Substitutions in a nanobody against a LexA repressor DNA-binding domain-containing protein

Our target is a LexA repressor DNA-binding domain-containing protein: MKNNNPRPVAQRCEVFQNVFDILLFAGHATKPFTSHDIQECVMDASINTIQNYLADLKERGYIEKDSNRTYVATQFTKDLLNVEGKIKP

Our starting nanobody, numbered sequentially along the chain, is: QVQLQESGGGLVQAGGSLRLSCAASGSFAFLATMGWYRQAPGKQRELLASIRRNGNTNYADSVKDRFTISRDNAKNTVYLQINSLKPEDTAVYYCNSYNEFFDPEKYDYWGQGTQVTVSS

Predicted structure:
Amino acid sequence: MKNNNPRPVAQRCEVFQNVFDILLFAGHATKPFTSHDIQECVMDASINTIQNYLADLKERGYIEKDSNRTYVATQFTKDLLNVEGKIKP
Amino acid sequence: QVQLQESGGGLVQAGGSLRLSCAASGSFAFLATMGWYRQAPGKQRELLASIRRNGNTNYADSVKDRFTISRDNAKNTVYLQINSLKPEDTAVYYCNSYNEFFDPEKYDYWGQGTQVTVSS
């Protein structure tokens, strides 16, 4: 059977951009959000695609469930996006 | 973080039309809702139209039959088509962006404005 090629560079960059945009949204949000809020505010993608992104981000500790359908950023993500530090020589 | 630049203003005769553009830079998270406002001399700035990233629109009653907002997410650009222009439409037109989930004191962005002047 043929092996499928890996995603082209442009598609990998698009996936990264989508995930990064969700993280930026989550870290700056002041209230819990749903996959529908991501679809309305952040990206033009199907709910299933967005739910997959959110499940992956939850599994890796960047977001967590607030209620059955809502998420918030974890403190790790908020710290990552809002942390200032010096680069030591 | 976000930069907004309006264009497309100018002098136009009453009854004419213009298409205003607002080119945006920055992450889509900060551009969730984009809108057009205007301010005539001595008057308060007023909301004309807004558009969410998903295409949902809202219009002020005073302009809903003459103005059309649209958005091209691939170009990161929002447009305002303004038709049947009247002298009372003379104002500086401003582009705005915000996200309702974000702190409005920190993440509410404005362009510099573009002048629209309607001659009788």

Every structure and every verdict on binding here comes from computation rather than measurement.

We begin with N99→M in the nanobody's CDR3, where asparagine rests against the target's F25. The mutant is a poorer predicted binder. Methionine finds no steady partner and CDR1's contacts shift, so the longer chain may fit badly.

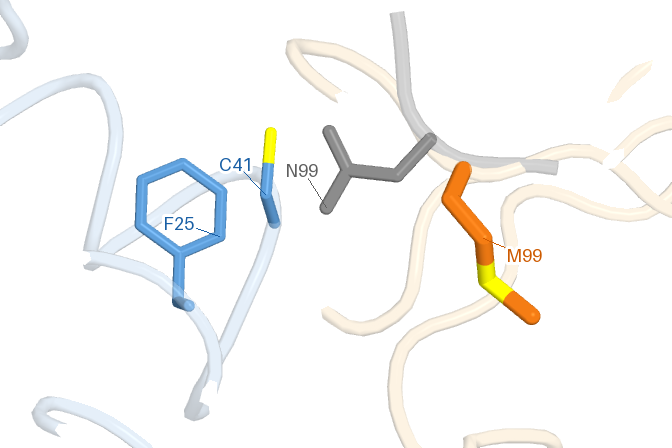
N99→M near target F25 and C41, with the old side chain gray, the new one orange and target residues blue. Here and below, any dashes link polar atoms that lie close in one sampled model; the text goes by what most predictions agree on, which may be fewer bonds.

Next come F28→W, F101→I and F102→H. In CDR1, F28 grazes target D21, C41 and V42. In CDR3, F101 nestles among target F25, A29, K31, F33, D37 and C41, its backbone hydrogen-bonded to T30, while F102 meets target F25, H28 and A29. Predicted binding is far weaker. No reliable pose emerges, though losing both CDR3 phenyl rings is a plausible cause.

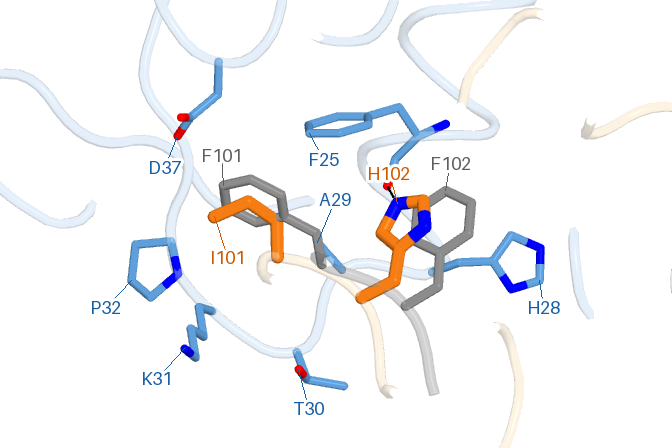
F101→I and F102→H beside target F25, H28, A29 and D37.

Now take A32→V in CDR1, with E100→D and P104→D in CDR3. The alanine touches target C41, the glutamate brushes target K31, and the proline has no steady contact. This set is predicted to be very harmful. The nanobody cannot be placed with confidence, and we cannot single out a culprit.

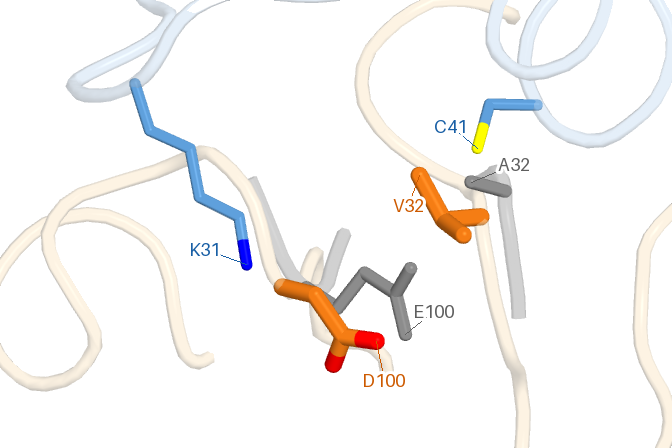
A32→V and E100→D near target K31 and C41.

A32→L and F101→K replace two residues that both touch target C41. The mutant is predicted to bind more weakly. Leucine loses that contact. Lysine keeps the backbone bonds and forms a salt bridge with target D37, but gives up target A29, F33 and C41, suggesting that a charge pair cannot repay the lost packing.

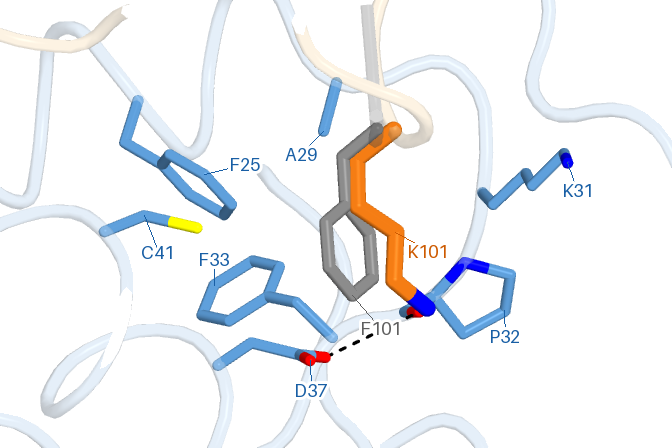
F101→K among target F25, K31, F33, D37 and C41.

Consider F28→P, R52→T and Y107→F. F28 only skims the target, CDR2's R52 makes a salt bridge with target E40, and CDR3's Y107 leans on target H28. This is a better predicted binder, and it becomes the current lead. Proline settles against target D21, and phenylalanine still meets H28. Threonine lets go of E40, but the nanobody's R53 gains a salt bridge to target D44. Proline may stiffen CDR1, though no substitution can take the credit alone.

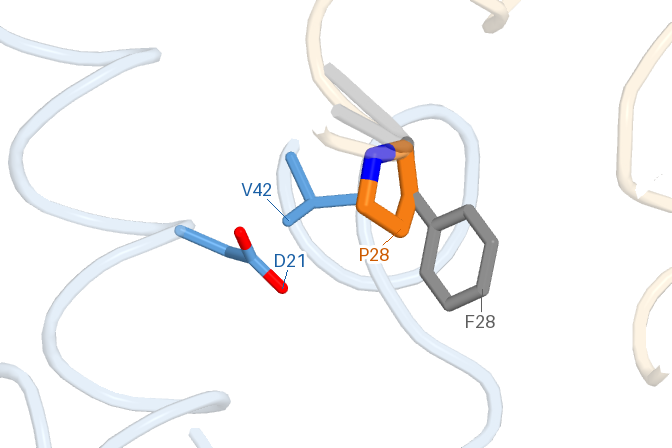
F28→P beside target D21 and V42.

On that background we try F101→Y, F102→L and K106→R. Both rings touch target F25 and A29, while CDR3's K106 has no steady partner. The result is a far poorer predicted binder. Tyrosine hydrogen-bonds to target D37 and arginine to the backbone of target V83, but tyrosine loses target A29 and F33, and leucine keeps only H28. New polar bonds again seem a poor trade for packing.

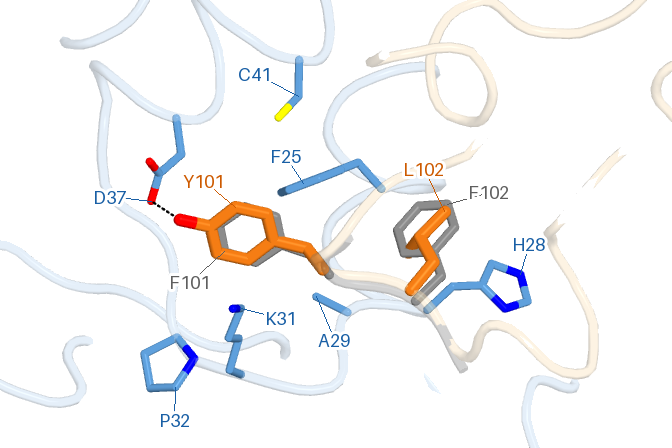
F101→Y and F102→L with target F25, H28, A29 and D37.

T33→I changes a CDR1 residue with no lasting target contact. It is predicted to be harmless, with no clear gain, and the current lead stays. Isoleucine makes no steady contact either, which probably explains why.

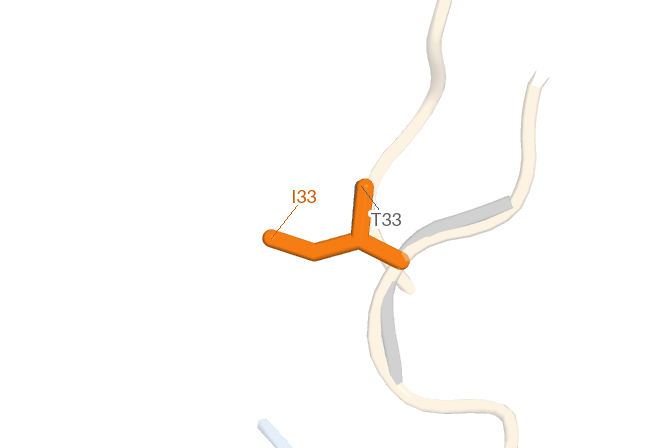
T33→I, with no target residue close enough to draw.

What about A32→G, which removes the methyl group touching target C41? Predicted binding weakens. That contact disappears, and CDR1 loses its hold on target D21 and F25, although CDR2 gains contacts with target Q39 and E40. The methyl may help seat CDR1, and glycine may also loosen the loop.

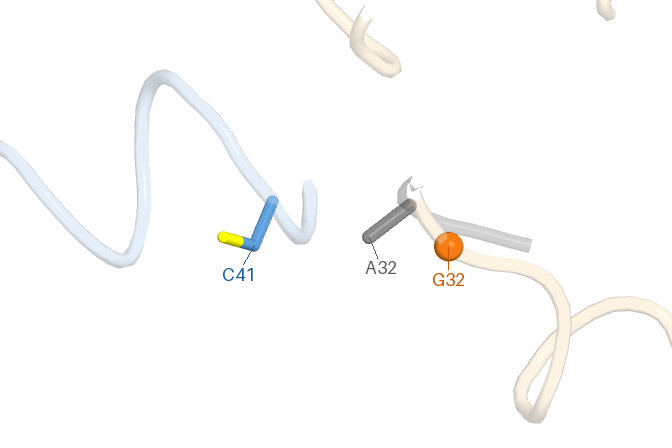
A32→G next to target C41.

F102→G removes the ring lying against target F25, H28 and A29. This is predicted to be very harmful, and no trustworthy pose remains. Since it comes alone, we can infer that this side chain is an anchor, though added flexibility could contribute.

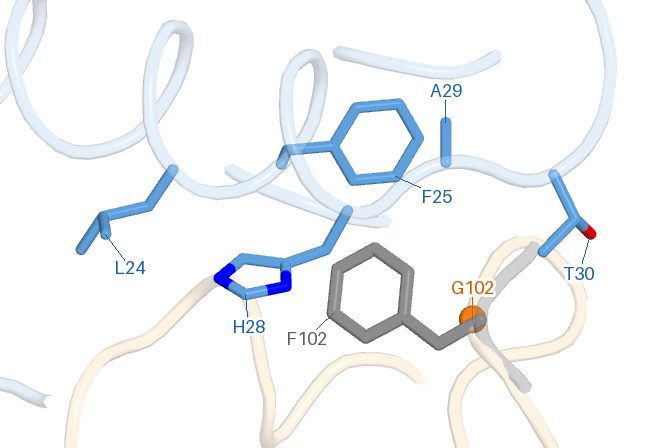
F102→G beside target L24, F25, H28 and A29.

Back in CDR1, F30→T replaces a ring that touches target H28. The mutant is predicted to bind more weakly. Threonine makes no steady contact, and the nanobody's S27 and R53 lose their bonds to target D21 and D44, respectively. Perhaps the ring helps position the neighboring loops.

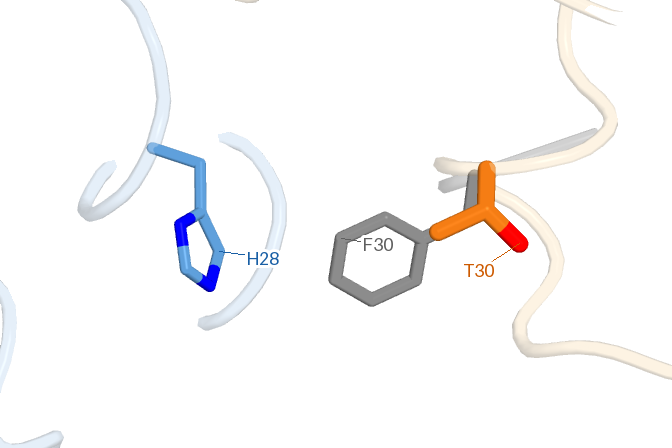
F30→T near target H28.

Then comes E100→P, at the glutamate that brushes target K31. The substitution is predicted to be helpful and joins the current lead. Proline touches target C41, while the nanobody's F30 slips off target H28. A likely reason for the gain is that proline restrains the backbone right beside the nanobody's F101.

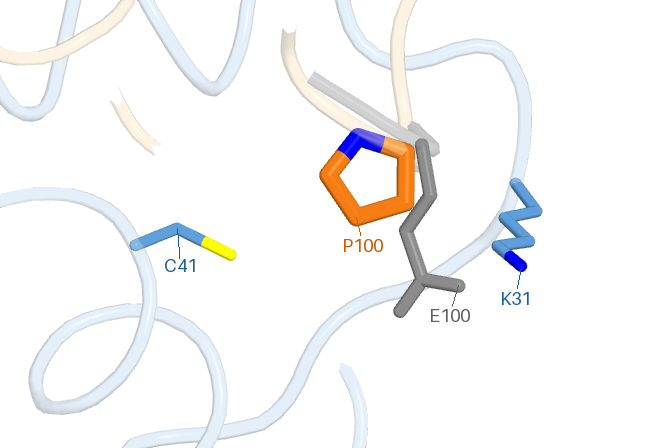
E100→P with target K31 and C41.

F107→L exchanges a ring on target H28 for a branched chain. Predicted binding is about the same, so we keep phenylalanine. Leucine still reaches H28, and the nanobody's F30 returns there too. Apparently this position can do without an aromatic ring.

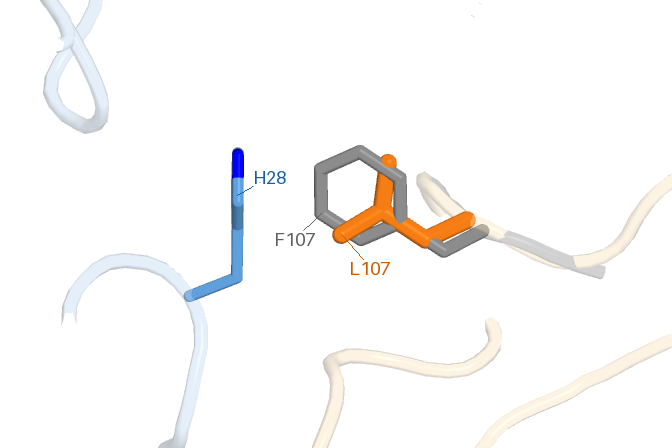
F107→L against target H28.

Now we pair P28→K with F102→W. The proline sits against target D21, and the phenylalanine against target F25, H28 and A29. We get a poorer predicted binder. Lysine only skims the surface, tryptophan trades target A29 for L24 and a hydrogen bond to F25's backbone, and the salt bridge to target D44 goes. Either a looser CDR1 or the bulkier ring could be responsible.

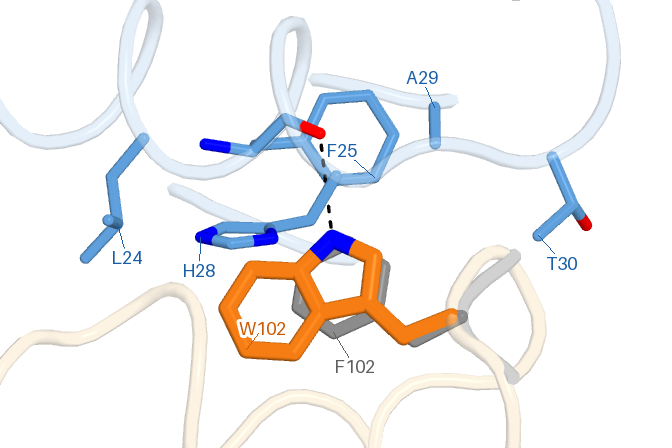
F102→W among target L24, F25, H28 and A29.

T33→I returns, this time with D108→Q in CDR3. Neither old residue has a steady target contact. The mutant is predicted to bind more tightly and becomes the current lead. The new residues have no steady partners either. The nanobody's F30 regains target H28 and its P100 leaves target C41, which does not really explain the gain. Isoleucine alone was neutral in an earlier lead, hinting at glutamine or the combination.

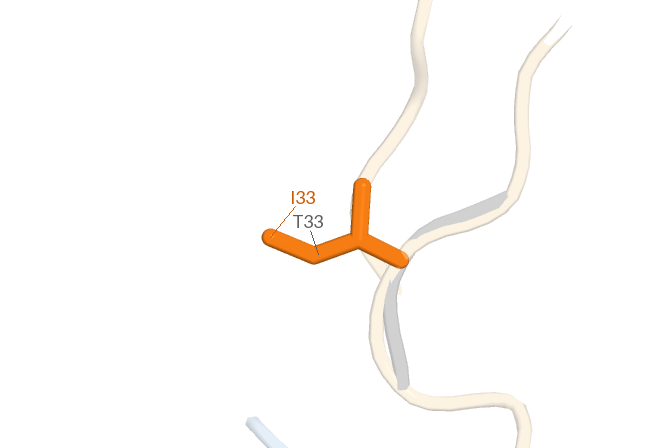
T33→I, with no target residue within drawing range.

F30→Y and F101→W enlarge two rings, one on target H28 and the other in the patch around target F25, F33 and C41. Together they are predicted to be harmful. Tyrosine adds a hydrogen bond to H28, but tryptophan loses F33, and the nanobody's framework residue N73 loses a hydrogen bond to target D44. The patch may suit phenylalanine's size, though we cannot separate the two substitutions.

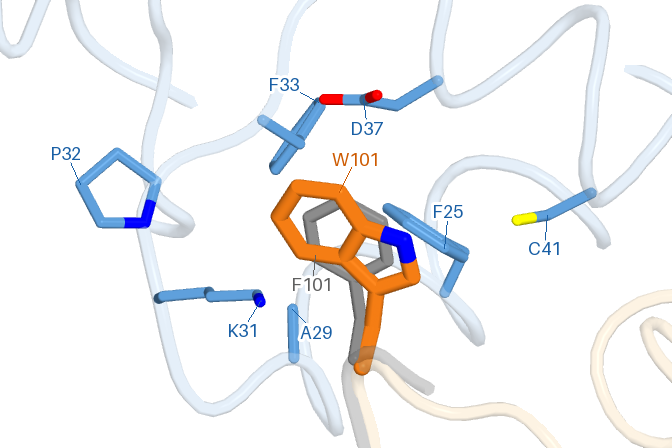
F101→W among target F25, K31, F33, D37 and C41.

With P28→G and A32→Y, we alter CDR1's contacts with target D21 and C41, respectively. This mutant is predicted to bind far more weakly. Glycine scarcely reaches the target. Tyrosine keeps C41 and hydrogen-bonds to target E40, yet the nanobody's N73 and N99 lose target D44 and F25. Extra flexibility, extra bulk or both may unseat the nanobody.

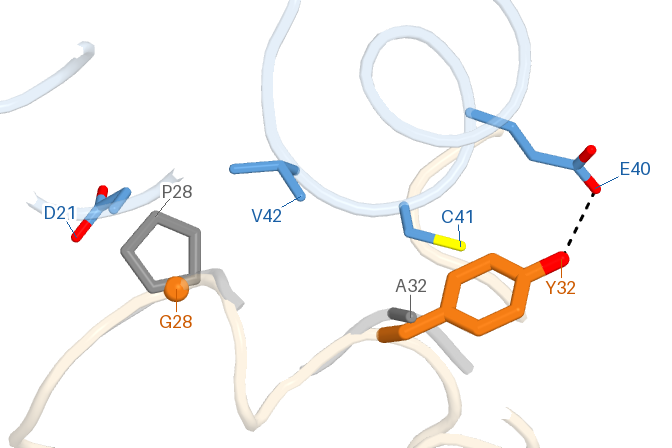
A32→Y and P28→G near target D21, E40, C41 and V42.

Take R53→L, P100→Q and F101→D. The arginine lies along target E40, C41 and V42 and pairs with D44, the proline grazes target K31, and the phenylalanine fills its usual patch. The outcome is a far poorer predicted binder, with no dependable pose. Placing aspartate near target D37 could be costly, as could losing the salt bridge or proline's rigidity.

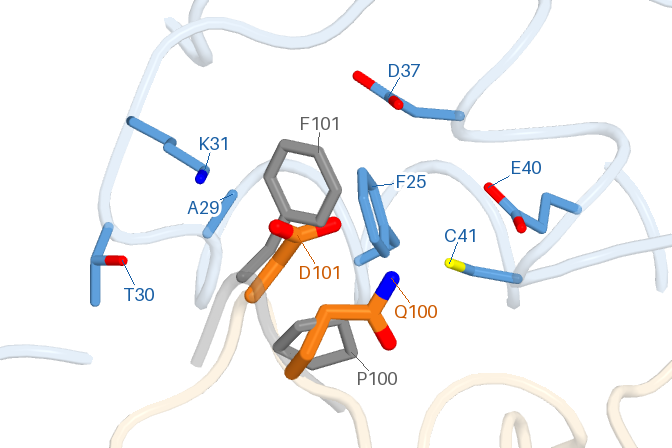
F101→D and P100→Q with target F25, K31, D37, E40 and C41.

The best design overall thus carries F28→P, T33→I, R52→T, E100→P, Y107→F and D108→Q. It is a far better predicted binder than the start, with a confidently modelled interface.

Its sequence is: QVQLQESGGGLVQAGGSLRLSCAASGSPAFLAIMGWYRQAPGKQRELLASITRNGNTNYADSVKDRFTISRDNAKNTVYLQINSLKPEDTAVYYCNSYNPFFDPEKFQYWGQGTQVTVSS

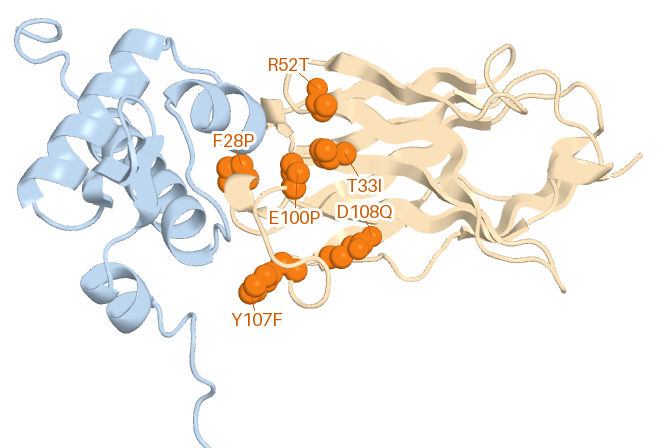
The whole final complex, with the target pale blue, the nanobody pale orange and side chains that differ from the start as orange spheres.

So what does this target want? The predictions favor phenylalanines at nanobody positions 101 and 102. The first fits among target F25, A29, K31, F33, D37 and C41, with its backbone bonded to T30, and the second covers target F25, H28 and A29. Around target H28, they favor the nanobody's F30 and either phenylalanine or leucine at 107. Compact residues suit two other nanobody positions, alanine at 32 against target C41 and asparagine at 99 against target F25.

The favored design also meets target D21 with the nanobody's S27, and target D44 with its R53 and N73. Proline is preferred at nanobody position 100, and possibly at 28, perhaps because it steadies the loops. The predictions argue against glycine at 32 or 102 and threonine at 30. With less certainty, because those substitutions came in groups, they also discourage bulk at 32, charge at 101, and resizing either anchoring ring, even when that adds a hydrogen bond.